# Shaping a minibinder for a Nitrospirota response regulatory domain

The target is a response regulatory domain-containing protein from a Nitrospirota bacterium, possibly just one domain of it.

Target sequence: MSGERILIVEDEAIQGMAAKDVLAKDGYDVMPVPFTGEEAIELIEQSPPDLAIIDITLGDEIDGIQVARHLLKKHKVPIIYLTAHTDDETIDEAKKTEPFGFIYKPCEDRDLLKMVDEALKDTDT

The binder is a helical, 70-residue minibinder.

Starting sequence: HMSRRFRKFQRQLLRVIEENKDNLRALRLLHSLASQIFDEMEERHGPFSPEEQRAKDELMRRIEELIRAN

The site on the target combines nonpolar A13, I14, M17, A18 and F35 with charged D11, E12, K20, D21, E39 and E61. All structures and outcomes here are computed predictions, and none has been checked by experiment.

Mutations always refer to the binder. Each variant is built from and compared with the current lead, initially the starting design.

## H45Y

Problem: H45, in the binder's second helix, hydrogen-bonds to target E39. What does H45Y do?

Solution: It is predicted to be advantageous and becomes the current lead. Tyrosine keeps that bond and also packs against target F35, so the gain probably comes from serving a polar and an aromatic partner at once.

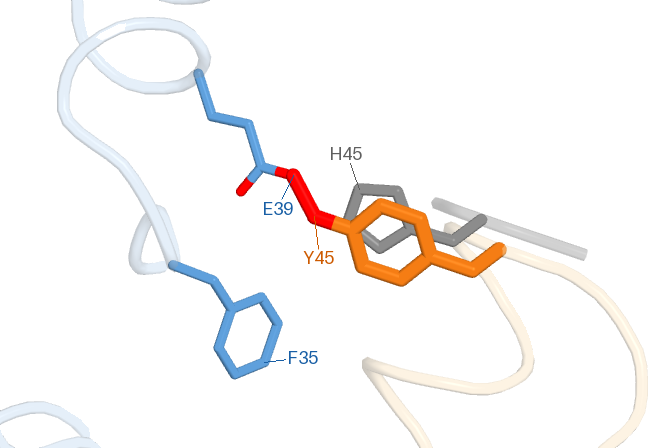
H45Y beside target F35 and E39, with the old side chain gray, the new one orange and target residues blue. Dashes in these pictures mark polar contacts in a single prediction; some don't hold up in repeat predictions, and the text doesn't count them.

## R15W

Problem: Binder R15, in the first helix, forms a salt bridge with target E12. How does R15W fare?

Solution: The mutation is predicted to be damaging and is dropped. Tryptophan finds no steady target contact. The bridge is gone, but the cost may instead lie in leaving a large, greasy ring exposed.

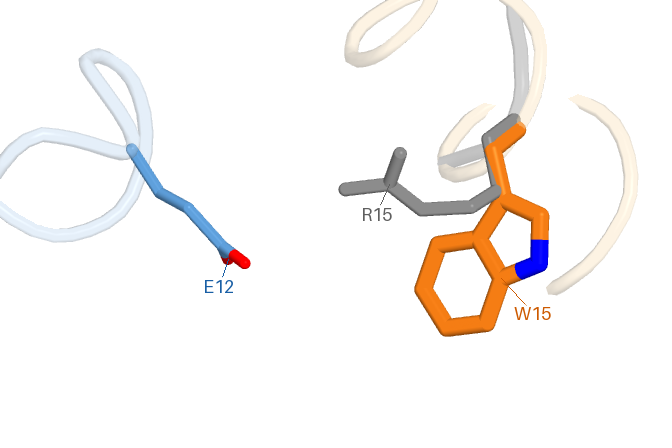
R15W with target E12.

## R5I

Problem: Binder R5, in the first helix, has no steady contact with the target. Does R5I make a difference?

Solution: Predicted to be advantageous, it joins the current lead. Isoleucine packs against target F35 and T36, while binder E40 shifts its packing from target M17 to F35. A compact nonpolar side chain seems to extend the hydrophobic interface.

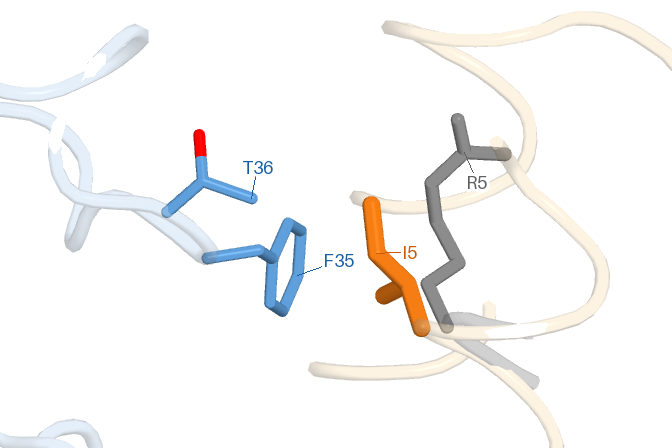
R5I with target F35 and T36.

## Q12I/L33I/E40A

Problem: Binder Q12 hydrogen-bonds to target E12 and the backbone of A13 and I14. In the second helix, binder L33 packs against target M17 and A18, and binder E40 pairs with target K20 and touches F35. What follows from Q12I/L33I/E40A?

Solution: The combination is predicted to be severely damaging and is discarded. All three positions still pack against the target, but the hydrogen bonds and salt bridge vanish. Those losses are a plausible cause, though no single mutation can be blamed.

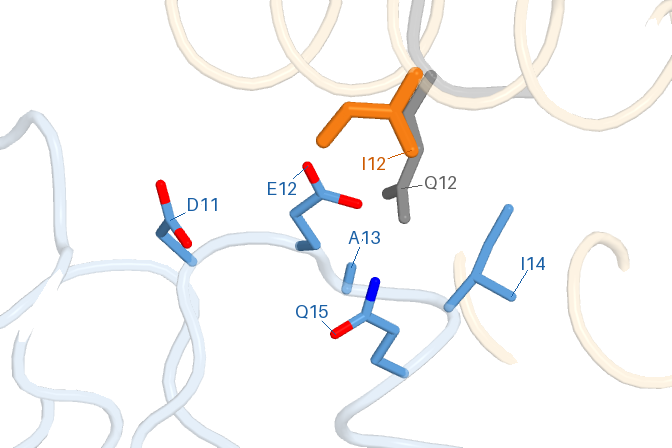
Q12I with target D11, E12, A13, I14 and Q15.

## E40G

Problem: E40G alone removes the binder side chain that reaches target K20 and F35. What is the effect?

Solution: It is predicted to be damaging, so glutamate stays. Glycine only grazes target F35 and cannot pair with K20. Its flexibility may also weaken the helix.

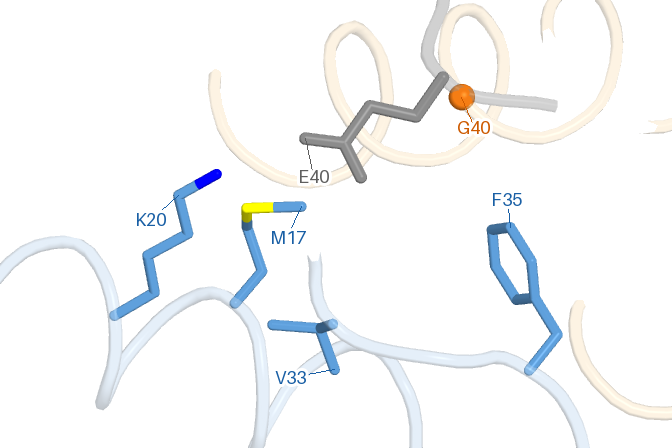
E40G with target M17, K20, V33 and F35.

## Q36E

Problem: Binder Q36, in the second helix, rests on target M17 and hydrogen-bonds to D21. How is Q36E received?

Solution: It is predicted to be tolerated, with essentially no change, and is not adopted. Glutamate still packs on target M17 but puts a negative charge near D21. The hydrogen bond apparently matters little.

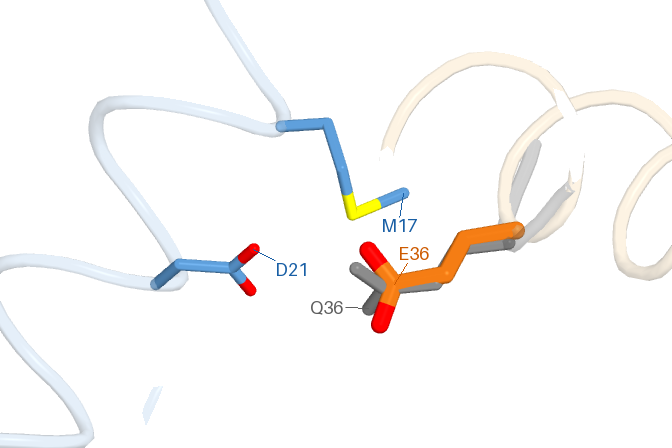
Q36E with target M17 and D21.

## I37V/R44M/E64R

Problem: In the binder's second helix, I37 packs against target A13, I14, M17 and F35, while R44 touches target F35, pairs with E39 and bonds to the V33 backbone. Binder E64, in the third helix, has no steady target contact. What does I37V/R44M/E64R bring?

Solution: Together they are predicted to be advantageous, and all three enter the current lead. V37 gives up target I14, which binder L33 picks up. M44 packs against target F35 and E39, and R64 stays off the interface. Packing may settle more comfortably, but this variant cannot apportion the credit.

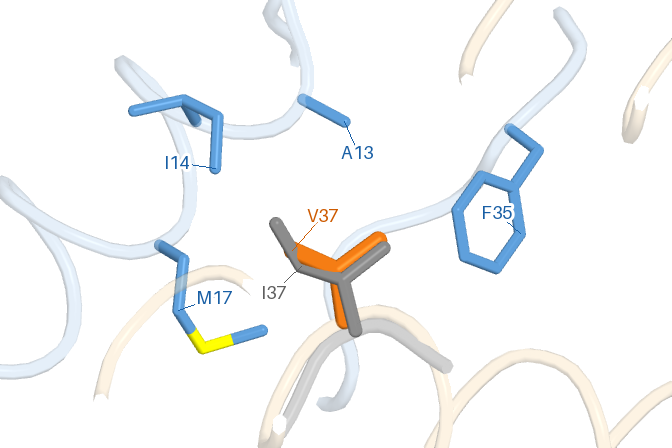
I37V with target A13, I14, M17 and F35.

## A34Y

Problem: Binder A34, in the second helix, just brushes target I14. What happens with A34Y?

Solution: This mutation is predicted to be severely damaging and is rejected. The binder can no longer be placed reliably on the target, so there are no contacts to interpret. There may simply be no room for the ring.

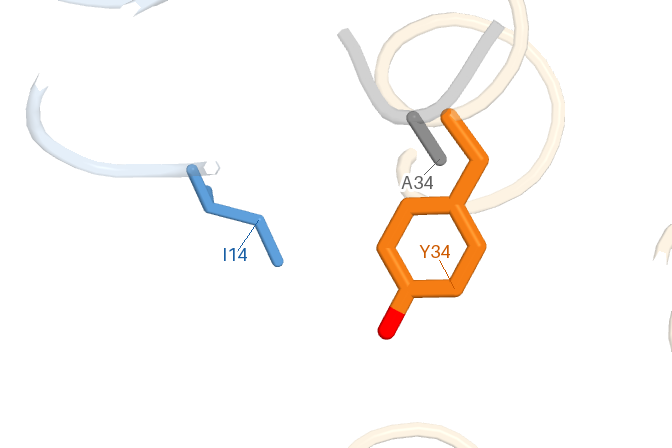
A34Y with target I14.

## R15K

Problem: R15K keeps the positive charge where binder R15 pairs with target E12. How does it compare?

Solution: The swap is predicted to be tolerated, making no real difference, and arginine stays. Lysine has no steady target contact, which suggests that the bridge is dispensable and that tryptophan's cost lay elsewhere.

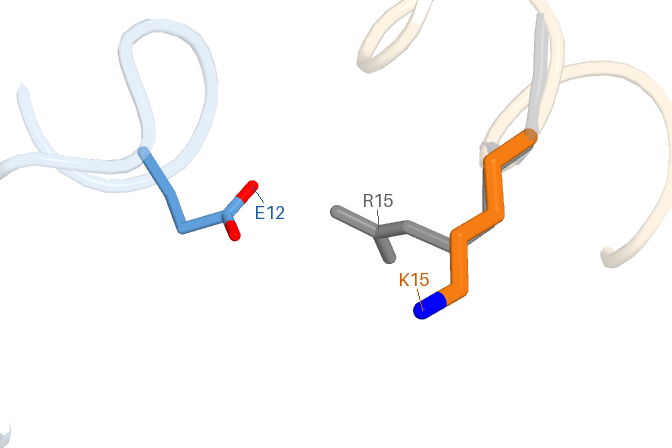
R15K with target E12.

## V37I

Problem: Binder V37 packs against target A13, M17 and F35. What comes of restoring isoleucine with V37I?

Solution: The reversal is predicted to be damaging, so valine remains. Isoleucine regains target I14, but binder L33 loses it, binder I5 loses target E61, and binder Q12 rearranges its hydrogen bonds. The extra carbon may displace its neighbors, and valine likely contributed to the earlier gain.

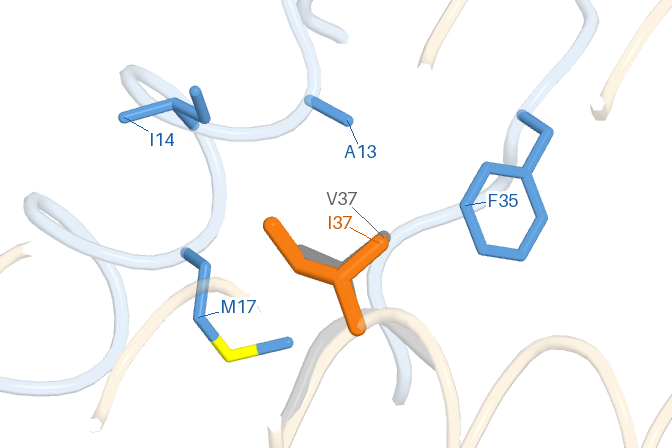
V37I with target A13, I14, M17 and F35.

## Q36S

Problem: Q36S shortens the binder side chain that meets target M17 and D21. Does that matter?

Solution: The variant is predicted to be tolerated and effectively neutral, leaving the current lead unchanged. Serine retains the contact with target M17 without bonding to D21, again suggesting that the bond is optional.

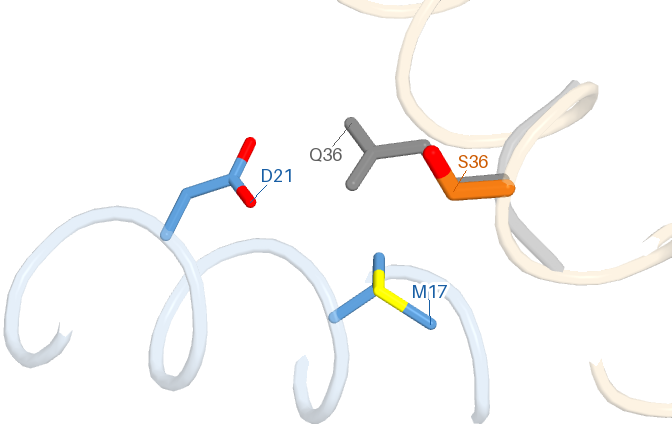
Q36S with target M17 and D21.

## L33A

Problem: Binder L33 now lies against target I14, M17 and A18. What is the result of L33A?

Solution: It is predicted to be severely damaging, and leucine is kept. Alanine makes only glancing contact with target I14 and M17, probably leaving a hollow in the hydrophobic center.

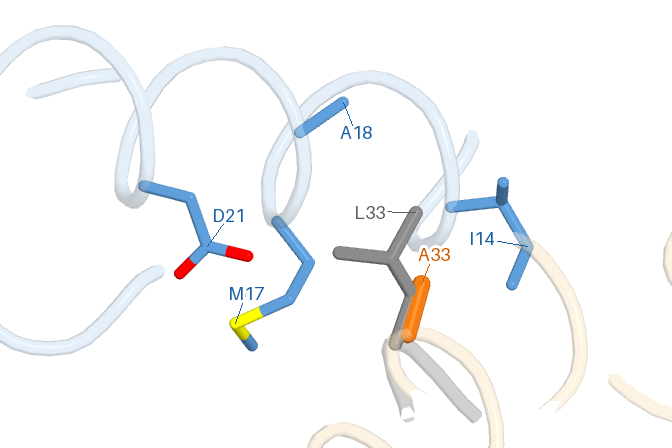
L33A with target I14, M17, A18 and D21.

## I5Y

Problem: Binder I5 packs against target F35, T36 and E61. How does I5Y perform?

Solution: Tyrosine is predicted to be damaging here and is not retained. It keeps target F35 and T36 and adds a hydrogen bond to E39. However, binder R4 and K8 lose their contacts with target E61, and binder Q36 its bond to target D21. The larger ring may nudge the binder out of position.

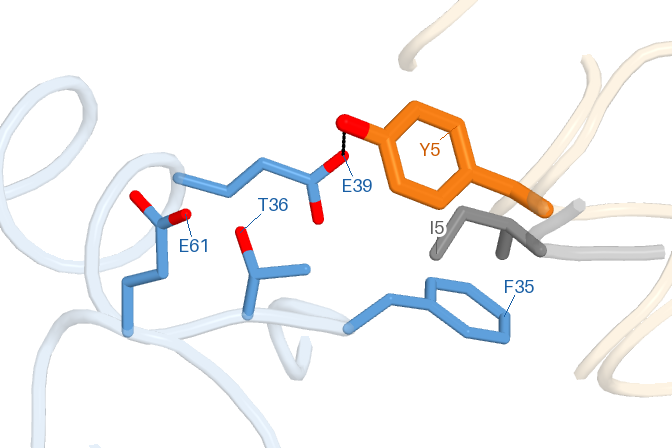
I5Y with target F35, T36, E39 and E61.

## L13A

Problem: Binder L13, in the first helix, makes only faint contact with target I14. What does L13A change?

Solution: The mutation is predicted to be damaging and is set aside. Alanine has no steady target contact. So small a loss hardly explains the result; leucine may help support the binder's own fold.

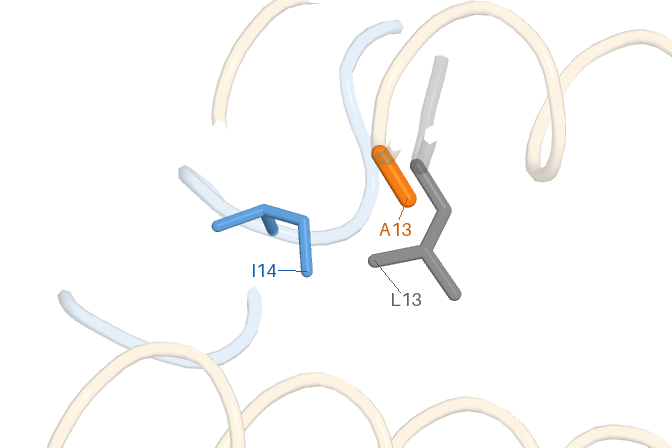
L13A with target I14.

## F9Y/L13M/R15E

Problem: Along the binder's first helix, F9 packs against target A13 and I14, L13 skims target I14, and R15 pairs with target E12. What about F9Y/L13M/R15E?

Solution: This set is predicted to be severely damaging and is not carried forward. Y9 trades target I14 for F35, bonding to its backbone. M13 packs against target I14, and E15 has no steady contact. A hydroxyl in a nonpolar patch or added negative charge near target E12 could be responsible, but the effects cannot be separated.

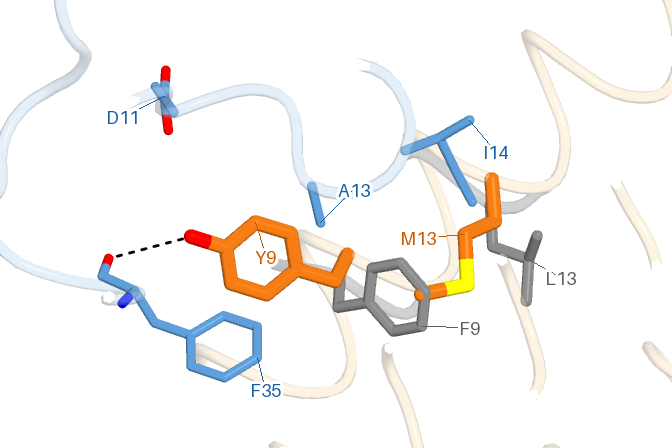
F9Y and L13M with target D11, A13, I14 and F35.

## Q12R

Problem: Binder Q12 packs against target E12 and hydrogen-bonds to the backbone of D11 and A13. How does Q12R turn out?

Solution: It is predicted to be severely damaging, so glutamine stays. Arginine gains salt bridges with target D11 and E12 but loses the A13 backbone bond, and binder I5 slips off target T36. A close fit to the backbone seems to count for more than charge pairing.

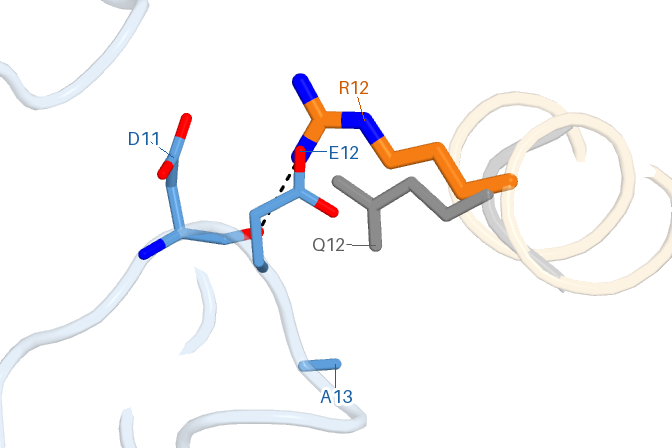
Q12R with target D11, E12 and A13.

## The resulting design

The best design carries R5I/I37V/R44M/H45Y/E64R. It is predicted to be far better than the start, and its interface is modelled with confidence.

Final sequence: HMSRIFRKFQRQLLRVIEENKDNLRALRLLHSLASQVFDEMEEMYGPFSPEEQRAKDELMRRIRELIRAN

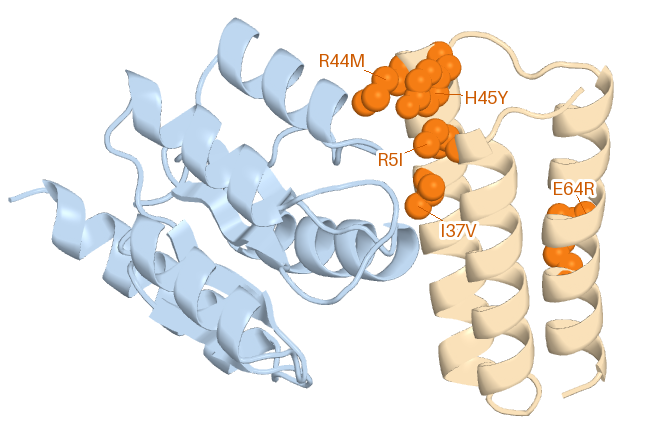
The whole final complex, with the target pale blue, the binder pale orange and side chains that differ from the start as orange spheres.

## What this target wants from a binder

The predictions favor well-sized nonpolar side chains over target A13, I14, M17 and A18: leucine at binder position 33 and valine at 37, alongside F9 and supported by L13. Around target F35, they favor isoleucine at binder position 5 and tyrosine at 45, which also bonds to target E39. Binder M41 and M44 pack there too, though neither was tested alone.

Among polar contacts, the predictions favor binder Q12 against the target backbone and binder E40 paired with target K20. Binder positions 15 and 36 accept some other polar residues.

They argue against bulky rings at binder positions 5, 15 and 34, alanine at 13 or 33, glycine at 40, and gaining salt bridges at the expense of glutamine's fit at 12.